User: One residue stands out in this site: a tyrosine on a loop of the target, beside a proline and an arginine. The target is shikimate kinase from Anthocerotibacteraceae, and the binder is a nanobody. Here are both chains, numbered sequentially from the first residue shown.

Target: MLKNSNVYLIGMMGAGKTAVGRLLARRLGYQFFDTDTVMKQATGQTITQLFAQGEASFRALETQVLQQLAPYPRLVVATGGGIVLARENWAQLHSGLVVWLDAPVDLLWQRVSPDIEARPLAQAGLEHFTQMFNQRVSLYRQADVIIDGAGSVEEVCIRTLQGIQERIEQDRPYIEEHLGR
Starting nanobody: DVQLVESGGGSVQAGGSLRLSCAASGKTSSIYIMGWFRQAPGKEREGVAAGYIGSGTTYYADSVKGRFTVSLDNAENTVYLQMNSLKPEDTALYYCAASLGLLLIPGRWPPYDYWGQGTQVTVSS

The two are predicted to dock like this:
Amino acid sequence: MLKNSNVYLIGMMGAGKTAVGRLLARRLGYQFFDTDTVMKQATGQTITQLFAQGEASFRALETQVLQQLAPYPRLVVATGGGIVLARENWAQLHSGLVVWLDAPVDLLWQRVSPDIEARPLAQAGLEHFTQMFNQRVSLYRQADVIIDGAGSVEEVCIRTLQGIQERIEQDRPYIEEHLGR
Amino acid sequence: DVQLVESGGGSVQAGGSLRLSCAASGKTSSIYIMGWFRQAPGKEREGVAAGYIGSGTTYYADSVKGRFTVSLDNAENTVYLQMNSLKPEDTALYYCAASLGLLLIPGRWPPYDYWGQGTQVTVSS
Repeated sequence: MLKNSNVYLIGMMGAGKTAVGRLLARRLGYQFFDTDTVMKQATGQTITQLFAQGEASFRALETQVLQQLAPYPRLVVATGGGIVLARENWAQLHSGLVVWLDAPVDLLWQRVSPDIEARPLAQAGLEHFTQMFNQRVSLYRQADVIIDGAGSVEEVCIRTLQGIQERIEQDRPYIEEHLGR
Repeated sequence: DVQLVESGGGSVQAGGSLRLSCAASGKTSSIYIMGWFRQAPGKEREGVAAGYIGSGTTYYADSVKGRFTVSLDNAENTVYLQMNSLKPEDTALYYCAASLGLLLIPGRWPPYDYWGQGTQVTVSS
């Protein structure tokens, strides 16, 4: 049983974290947050504007948002593609269940291209986007659950629910042996 | 640190309107959320409204929805509370508050780090 644990969606921009996350939250009876949306609402600035002020300050703000979300229960949180880069974020992510929405890089690029002005790290083109994916994939692989993000939002949401359930069943003997249920 | 100065309180007859303002000064660059609380005599302090200074996104207590409107002036670091269709039960000391936090969560008020002195609103029947 998920038992009020937060679900953190990680993965590259274009992976469908916001759309899948919103539907997943509805299915679980959880609240939904998107870390980029929180930053935009709090500052009144676009992601591009925030990055223009410096990546380090952007990452610090991103970490603050995550830190403030983590104490609340029953959240689905769509995270930015770079959330995995700061080691301190992993302490917060591991307080819940981490789900990687994985997709082929070409599909990710196809999904981000129509909205490239809102995505500063994608503005350098497909080659740079592919390098960024390759540099991050080993970090995404640290997720608790890996989900094929291809297909409709509904299909991916169903896979995510199934994957979460399968992970809970795999962990059940360890939890009963070491943590006392 | 941060100082909050409220103004605009006063007395009004039921059905009337008042506009409260709260100006923030000092180290305001880390303030993302401002809001309003109220406390009637003999009652606990309750949240009224809160909003993001940057985007103007706001949220309201059920008891004031449709009657009260928060607006924010990011350039002046000022939050306003427009109170329309006032009722005697709106009589209270109204506090401006500011938060270092980044989250507005529906159904929950954020923790607030700075408070104003309060301004009295009295609604007579």

What does the nanobody do around that tyrosine?

Reply: The tyrosine is Tyr72 of the target, and CDR3 of the nanobody surrounds it with Leu103, Ile105 and Arg108. Ile105 also touches Phe33 on a target strand, while Arg108 sits near Arg74, a like charge. Deeper along the target's helices, Leu102 lies against Leu61, Gln64, Val65 and Gln68, and its backbone hydrogen-bonds to Gln68. Leu103 also reaches Val38, Gln68 and Leu69. From CDR2, Tyr52 covers Gln41 and Ala42, and Ser55 hydrogen-bonds to Gln41. Tyr32 in CDR1 rests on Ala42.

The structures are predicted, and so are the effects: each is read from a model's scoring of the interface, and no experiment has confirmed any of them.

User: The first candidate is Tyr32Thr/Ser55Gly/Ile105Phe/Arg108Gln, touching all three loops. How does it compare with the parent, the starting design?

Reply: It is a much poorer predicted binder, so the parent stays. The model finds no placement it trusts, so the new contacts can't be described. At stake are Tyr32 on Ala42, Ser55's hydrogen bonds to Gln41, and the contacts of Ile105 and Arg108 with Tyr72. Glycine has no side chain to replace serine's hydrogen bond, which may contribute, but four edits together leave no single culprit.

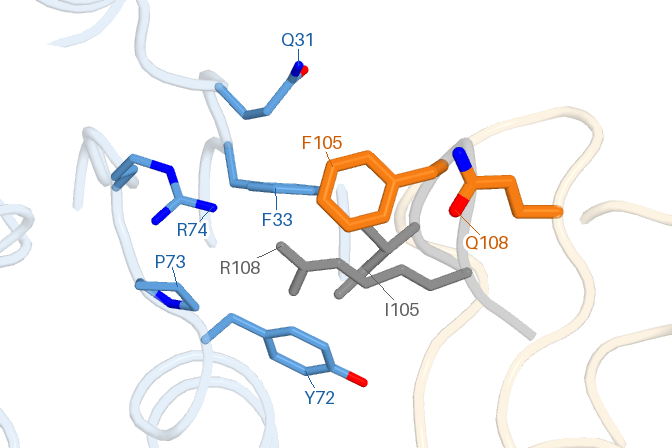
Close-up of Ile105Phe/Arg108Gln, with old side chains gray, new ones orange and the target's Gln31, Phe33, Tyr72, Pro73 and Arg74 blue. Each close-up shows one of several predicted models, with close polar atoms joined by dashes; the discussion ignores those that don't recur across predictions.

User: Pro110, late in CDR3, has no steady contact with the target. What does Pro110Tyr do alone?

Reply: Its computed effect is neutral, and the parent is unchanged. Tyr110 only grazes the target's Tyr72. An aromatic ring could in principle stack there, but so slight a touch probably adds little.

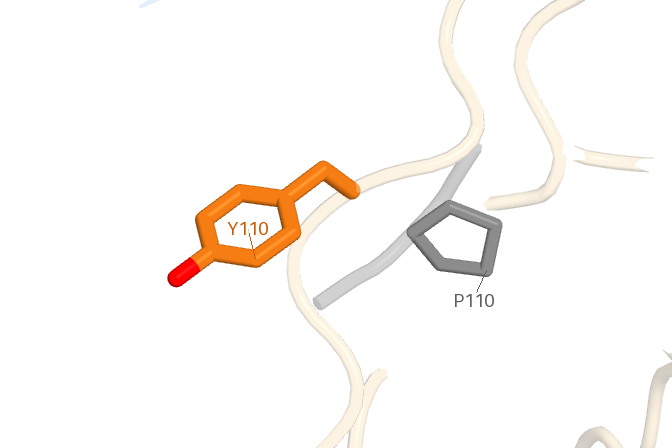
Close-up of Pro110Tyr, where no target residue is close enough to be drawn.

User: The next candidate is Tyr32Arg/Gly101Ser/Leu103Ile/Pro110Tyr: one edit in CDR1 and three in CDR3. How does it fare?

Reply: This one is a better predicted binder, and all four edits carry forward into the parent. Ser101 now hydrogen-bonds to the target's Gln68, where Gly101 made only a light touch. Tyr110 settles against Tyr72. Ile103 keeps Gln68, Leu69 and Tyr72 but gives up Val38. Arg32 touches Ala42 more lightly than Tyr32 did, while Leu102 gains contact with that alanine. The added polar and aromatic contacts plausibly outweigh the losses, though the gain belongs to the group.

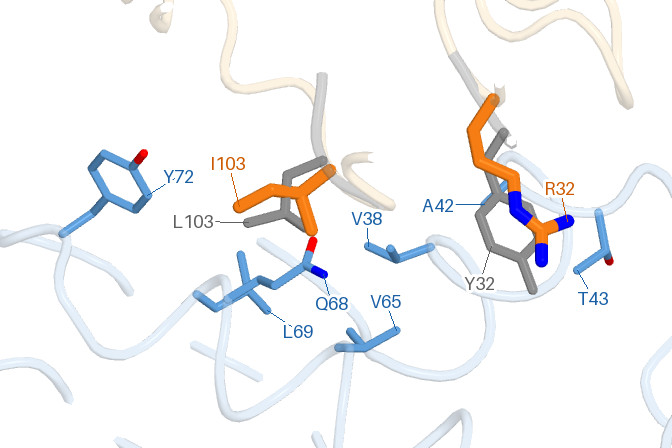
Close-up of Tyr32Arg/Leu103Ile beside the target's Val38, Ala42, Thr43, Val65, Gln68, Leu69 and Tyr72.

User: Now Gly54Tyr/Ser55Arg in CDR2 with Ser101Pro/Leu104Gly in CDR3. Does bulk in CDR2 pay?

Reply: Not in this combination, which is computed to be strongly unfavorable; the parent stays. No reliable placement emerges. In the parent, Gly54 sits lightly over Gln41 to Gly44, Ser55 hydrogen-bonds to Gln41, Ser101 hydrogen-bonds to Gln68, and Leu104 brushes Phe33. Proline can't offer serine's side-chain hydrogen bond, and tyrosine and arginine are far larger than what they replace. Either could matter, and the candidate doesn't separate them.

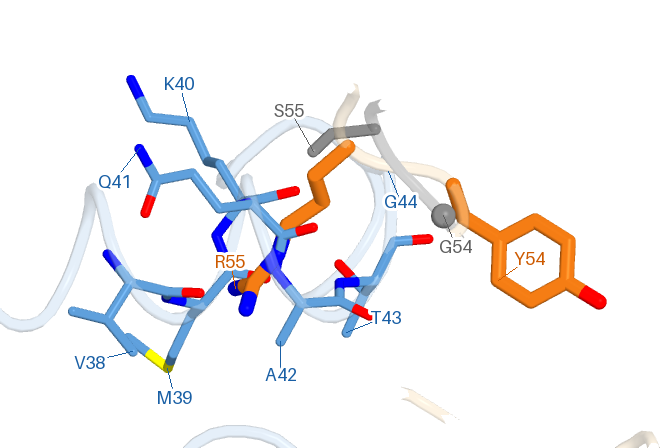
Close-up of Gly54Tyr/Ser55Arg laid onto the parent's pose, near the target's Val38, Met39, Lys40, Gln41, Ala42, Thr43 and Gly44.

User: What if two CDR3 positions go back to their starting residues, as Ile103Leu/Tyr110Pro, while Arg32 and Ser101 remain?

Reply: That is a poorer predicted binder, and the parent keeps Ile103 and Tyr110. Leu103 regains the target's Val38 but loses Tyr72, and Pro110 merely skims Tyr72. Weaker coverage of that aromatic residue is a likely reason. The pair appears to matter in this background, without showing which member matters more.

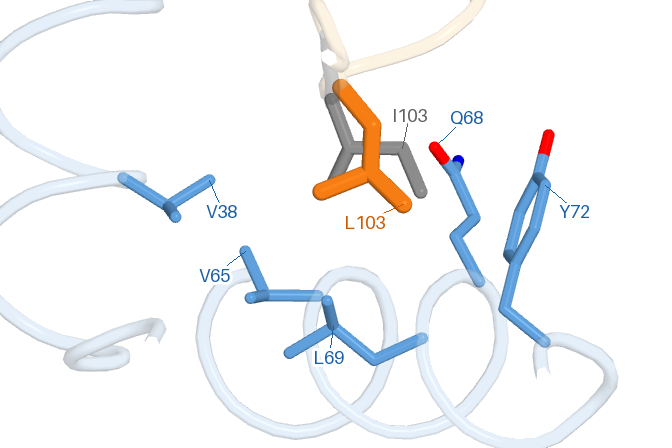
Close-up of Ile103Leu beside the target's Val38, Val65, Gln68, Leu69 and Tyr72.

User: Next is Tyr52Asn in CDR2 with Ile105Ser in CDR3. Both swap a large side chain for a small polar one. What happens?

Reply: The candidate is a much poorer predicted binder, and neither edit is kept. The parent's Tyr52 covers the target's Gln41 and Ala42, and its Ile105 fills space against Phe33 and Tyr72. With both replaced, the model settles on no dependable interface. Lost nonpolar contact is the natural suspect, but the two edits can't be told apart here.

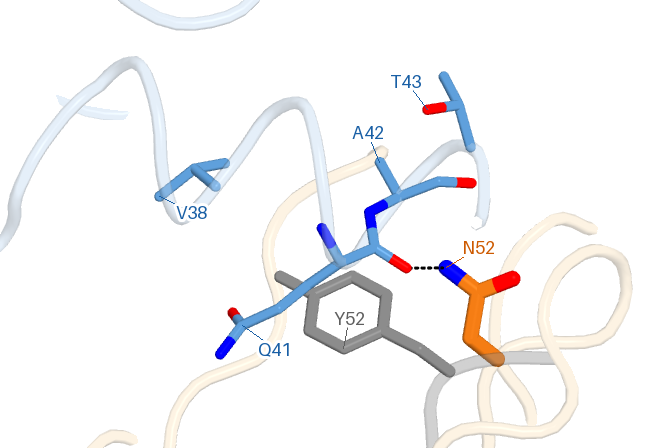
Close-up of Tyr52Asn near the target's Val38, Gln41, Ala42 and Thr43.

User: Consider Arg32Tyr/Gly54Ala/Ile103Leu/Tyr110Pro. Three edits restore starting residues, and Gly54Ala is new. Where does it land?

Reply: Level with the parent, by prediction, so nothing changes. Ala54 makes firmer contact with the target's Thr43, Tyr32 lies on Ala42 again, and Leu103 adds Val38 to its existing neighbors. Against that, Pro110 has no steady contact and Leu102 loses Ala42. Gains and losses may simply cancel, leaving the value of Ala54 open.

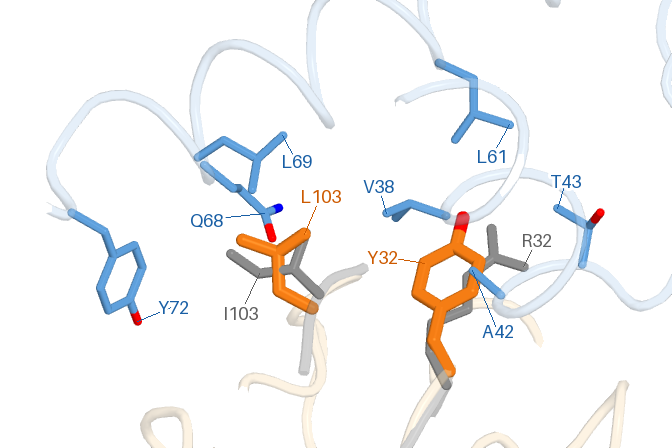
Close-up of Arg32Tyr/Ile103Leu beside the target's Val38, Ala42, Thr43, Leu61, Gln68, Leu69 and Tyr72.

User: How about Ile103Pro/Ile105Thr, which changes both CDR3 isoleucines?

Reply: The pair is computed to be strongly unfavorable, and the parent stands. Ile103 normally meets Gln68, Leu69 and Tyr72 of the target, and Ile105 meets Phe33 and Tyr72. The variant has no trustworthy pose. Threonine is more polar than isoleucine, and proline is more rigid, so either edit could disturb this largely nonpolar patch.

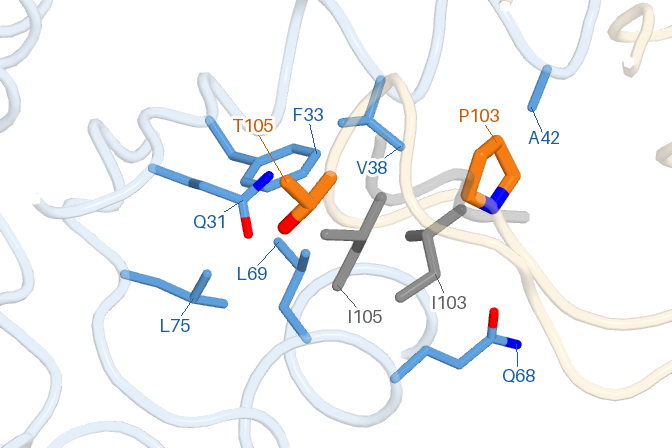
Close-up of Ile103Pro/Ile105Thr laid onto the parent's pose, near the target's Gln31, Phe33, Val38, Ala42, Gln68, Leu69 and Leu75.

User: Then comes Tyr52Lys/Gly54Lys/Ser55Ala in CDR2, plus Arg108Leu in CDR3. Removing Arg108 takes a like charge away from the target's Arg74. Does that help?

Reply: Not in this company: the candidate is a much poorer predicted binder, and the parent is retained. Again no placement is reliable. The edits remove Tyr52's cover over Gln41 and Ala42 and the serine side chain that hydrogen-bonds to Gln41. Alanine can't make that side-chain bond, a plausible part of the loss. Any benefit from easing the charge clash can't be seen in this mixture.

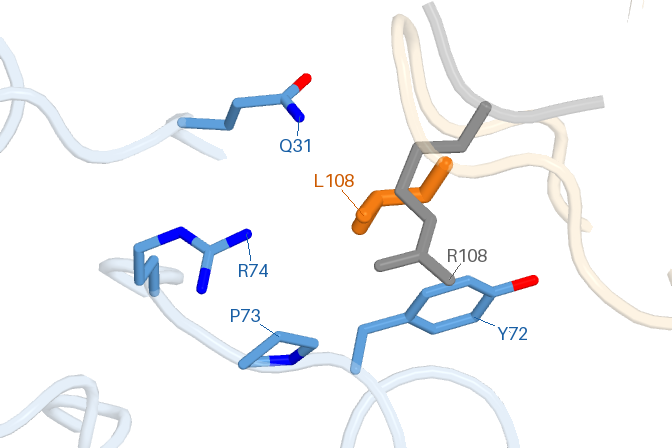
Close-up of Arg108Leu near the target's Gln31, Tyr72, Pro73 and Arg74.

User: What does Gly54Ala do by itself?

Reply: Alone, it is computed to be favorable, and Ala54 joins the parent. Gly54 only skirts the target's Gln41, Ala42, Thr43 and Gly44; Ala54 makes a firm contact with Thr43. One added methyl group probably supplies that contact without demanding much room.

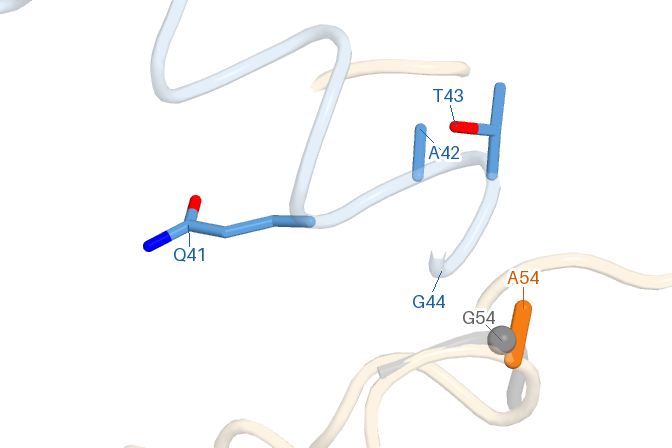
Close-up of Gly54Ala beside the target's Gln41, Ala42, Thr43 and Gly44.

User: Leu100Ser/Tyr112Phe changes two CDR3 residues that have no steady target contact. Can that matter?

Reply: It does in the prediction: this is a better predicted binder, and both edits enter the parent. Yet Ser100 and Phe112 have no steady target contact either. The contacts don't explain the gain, nor do they show which edit brings it.

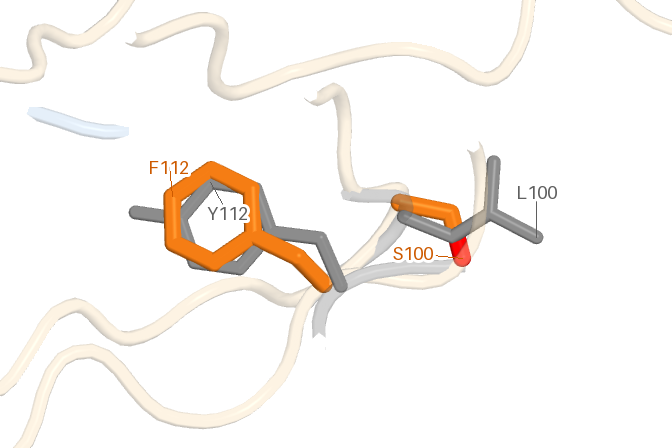
Close-up of Leu100Ser/Tyr112Phe, where no target residue is close enough to be drawn.

User: Leu102 sits among the target's Leu61, Gln64, Val65 and Gln68. What follows from Leu102Lys alone?

Reply: A much poorer predicted binder follows, and the parent keeps Leu102. The nanobody takes up a different pose, with Lys102 against Asp148 and Arg159 of the target and a backbone-to-backbone hydrogen bond to Asp148. Lysine's charge suits Asp148 but not Arg159. More tellingly, it probably fits poorly in the original, partly greasy pocket.

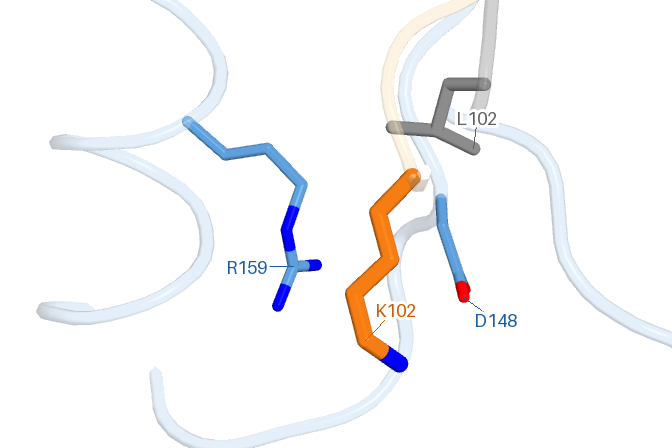
Close-up of Leu102Lys with the old binder laid onto the new pose, near the target's Asp148 and Arg159.

User: Tyr52Asn can now be judged without a partner. What does it do?

Reply: On its own it is computed to be strongly unfavorable, so Tyr52 stays in the parent. Asn52 touches the target's Gln41 and Ala42 only lightly. Elsewhere, Thr57 loses its contact with Gln41, Tyr59 its hydrogen bond to Gln41, and Ser101 its hydrogen bond to Gln68. Ile103 gains Val38, which doesn't compensate. Asparagine is smaller and lacks an aromatic ring, so it likely covers this helix poorly.

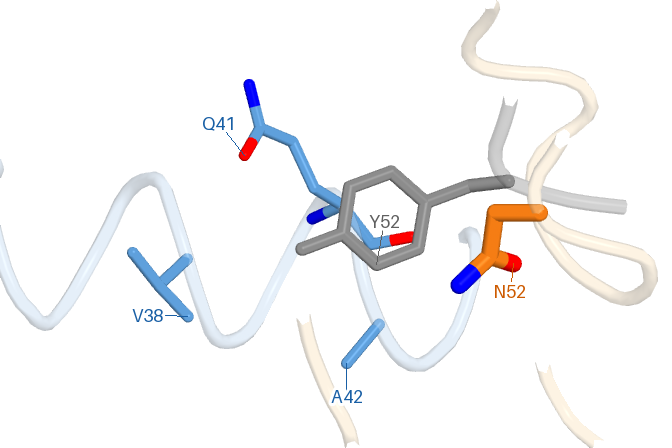
Close-up of Tyr52Asn beside the target's Val38, Gln41 and Ala42.

User: Next, Ala54Gln/Tyr59Gln in CDR2 and Ile105Trp/Pro106Thr in CDR3. Could larger side chains find more to hold?

Reply: The set is a much poorer predicted binder, and the parent is unchanged. Gln54 does keep Thr43 and adds a hydrogen bond to its backbone, and Thr106 reaches Tyr72. But Trp105 only grazes Phe33 and loses Tyr72, Gln59 loses the hydrogen bond to Gln41, and the backbone bond from position 106 to Gln31 goes. Ser55, Ile103 and Arg108 each lose a contact too. Tryptophan's bulk may not fit where isoleucine does, though the blame is shared.

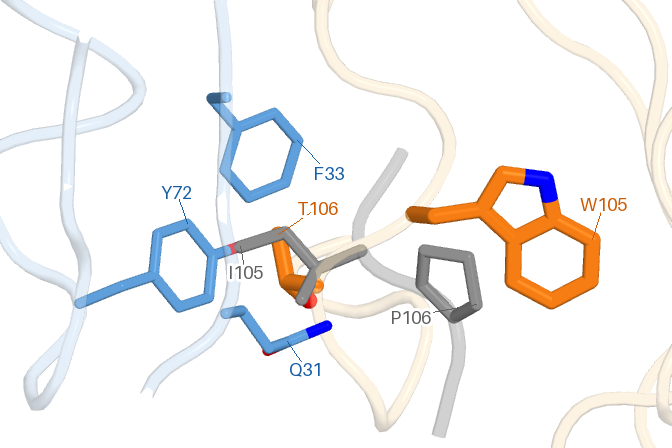
Close-up of Ile105Trp/Pro106Thr near the target's Gln31, Phe33 and Tyr72.

User: What about Thr57Arg, a single edit in CDR2?

Reply: It is a poorer predicted binder, though not drastically so, and Thr57 remains. Both threonine and arginine lie against the target's Gln41, so the listed contacts don't explain the drop. Arginine's size and charge may carry a cost that they don't show.

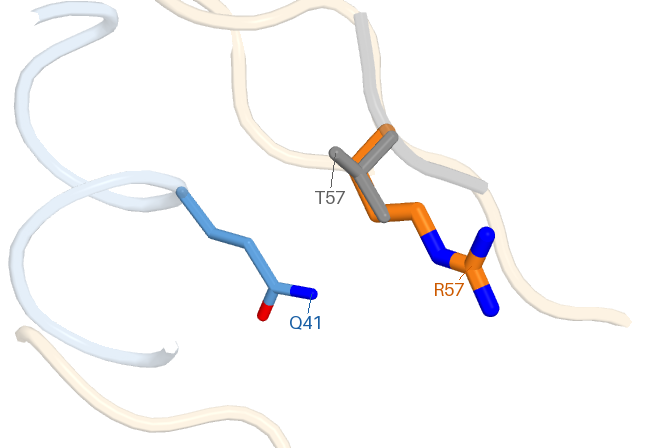
Close-up of Thr57Arg beside the target's Gln41.

User: And Ile105Glu/Tyr110Val, both in CDR3?

Reply: The pair is computed to be strongly unfavorable, and the parent holds. Glu105 contacts Gln31 and Phe33 but gives up Tyr72, and Val110 only brushes Tyr72. Ile103 moves away from Tyr72 toward Phe33 and Val38, while Pro106 and Arg108 lose their hydrogen bonds to Gln31. A negative charge probably suits this aromatic patch badly, but Tyr110Val may contribute.

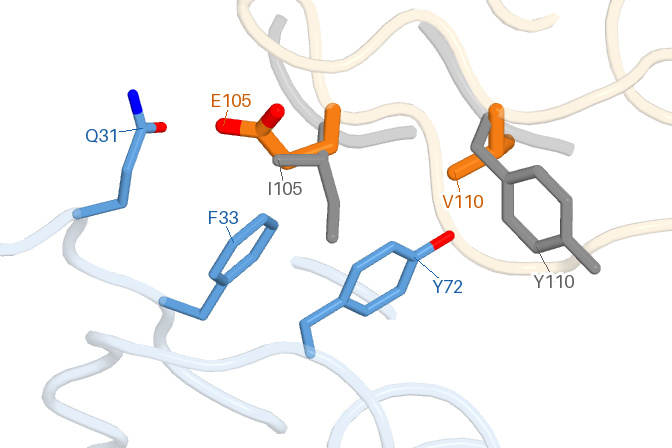
Close-up of Ile105Glu/Tyr110Val near the target's Gln31, Phe33 and Tyr72.

User: Which design is best overall?

Reply: The parent as it now stands, with Tyr32Arg, Gly54Ala, Leu100Ser, Gly101Ser, Leu103Ile, Pro110Tyr and Tyr112Phe. It is a much better predicted binder than the starting design.

Final nanobody: DVQLVESGGGSVQAGGSLRLSCAASGKTSSIRIMGWFRQAPGKEREGVAAGYIASGTTYYADSVKGRFTVSLDNAENTVYLQMNSLKPEDTALYYCAASSSLILIPGRWYPFDYWGQGTQVTVSS

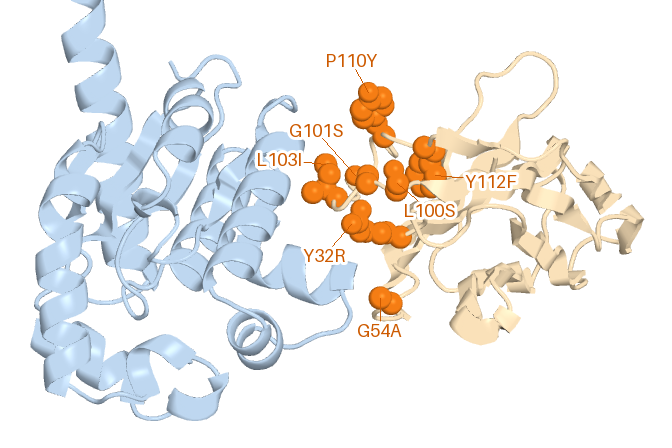
The whole final complex, with the target pale blue, the nanobody pale orange and the side chains that differ from the start shown as orange spheres.

User: So what does this target want from a binder?

Reply: The predictions favor a nonpolar CDR3 core with polar contacts around it. Leucine at 102 is the clearest need there, since lysine alone shifts the whole pose. Isoleucine at 105 suits Phe33 and Tyr72; phenylalanine, serine, threonine, tryptophan and glutamate all appear in much poorer candidates, though always with other edits. At 103, isoleucine or leucine can serve, while proline is a risk. Tyr110 can cover Tyr72, but its benefit seems to depend on its surroundings.

Over Gln41 and Ala42, an aromatic tyrosine at 52 is strongly favored over asparagine. Position 54 gains from small alanine; larger residues there appear only in failing combinations. Keeping Ser55 and Tyr59 preserves hydrogen bonds to Gln41, and Thr57 is preferred to arginine. Ser101 adds a bond to Gln68. Arg108 bonds to Gln31 and the backbone of Pro73 despite nearby Arg74, so it looks worth keeping, though no candidate tests it alone.

The things to avoid are charge in the Leu102 pocket, loss of the aromatic ring at 52 and, more tentatively, bulk at 54 or polarity at 105.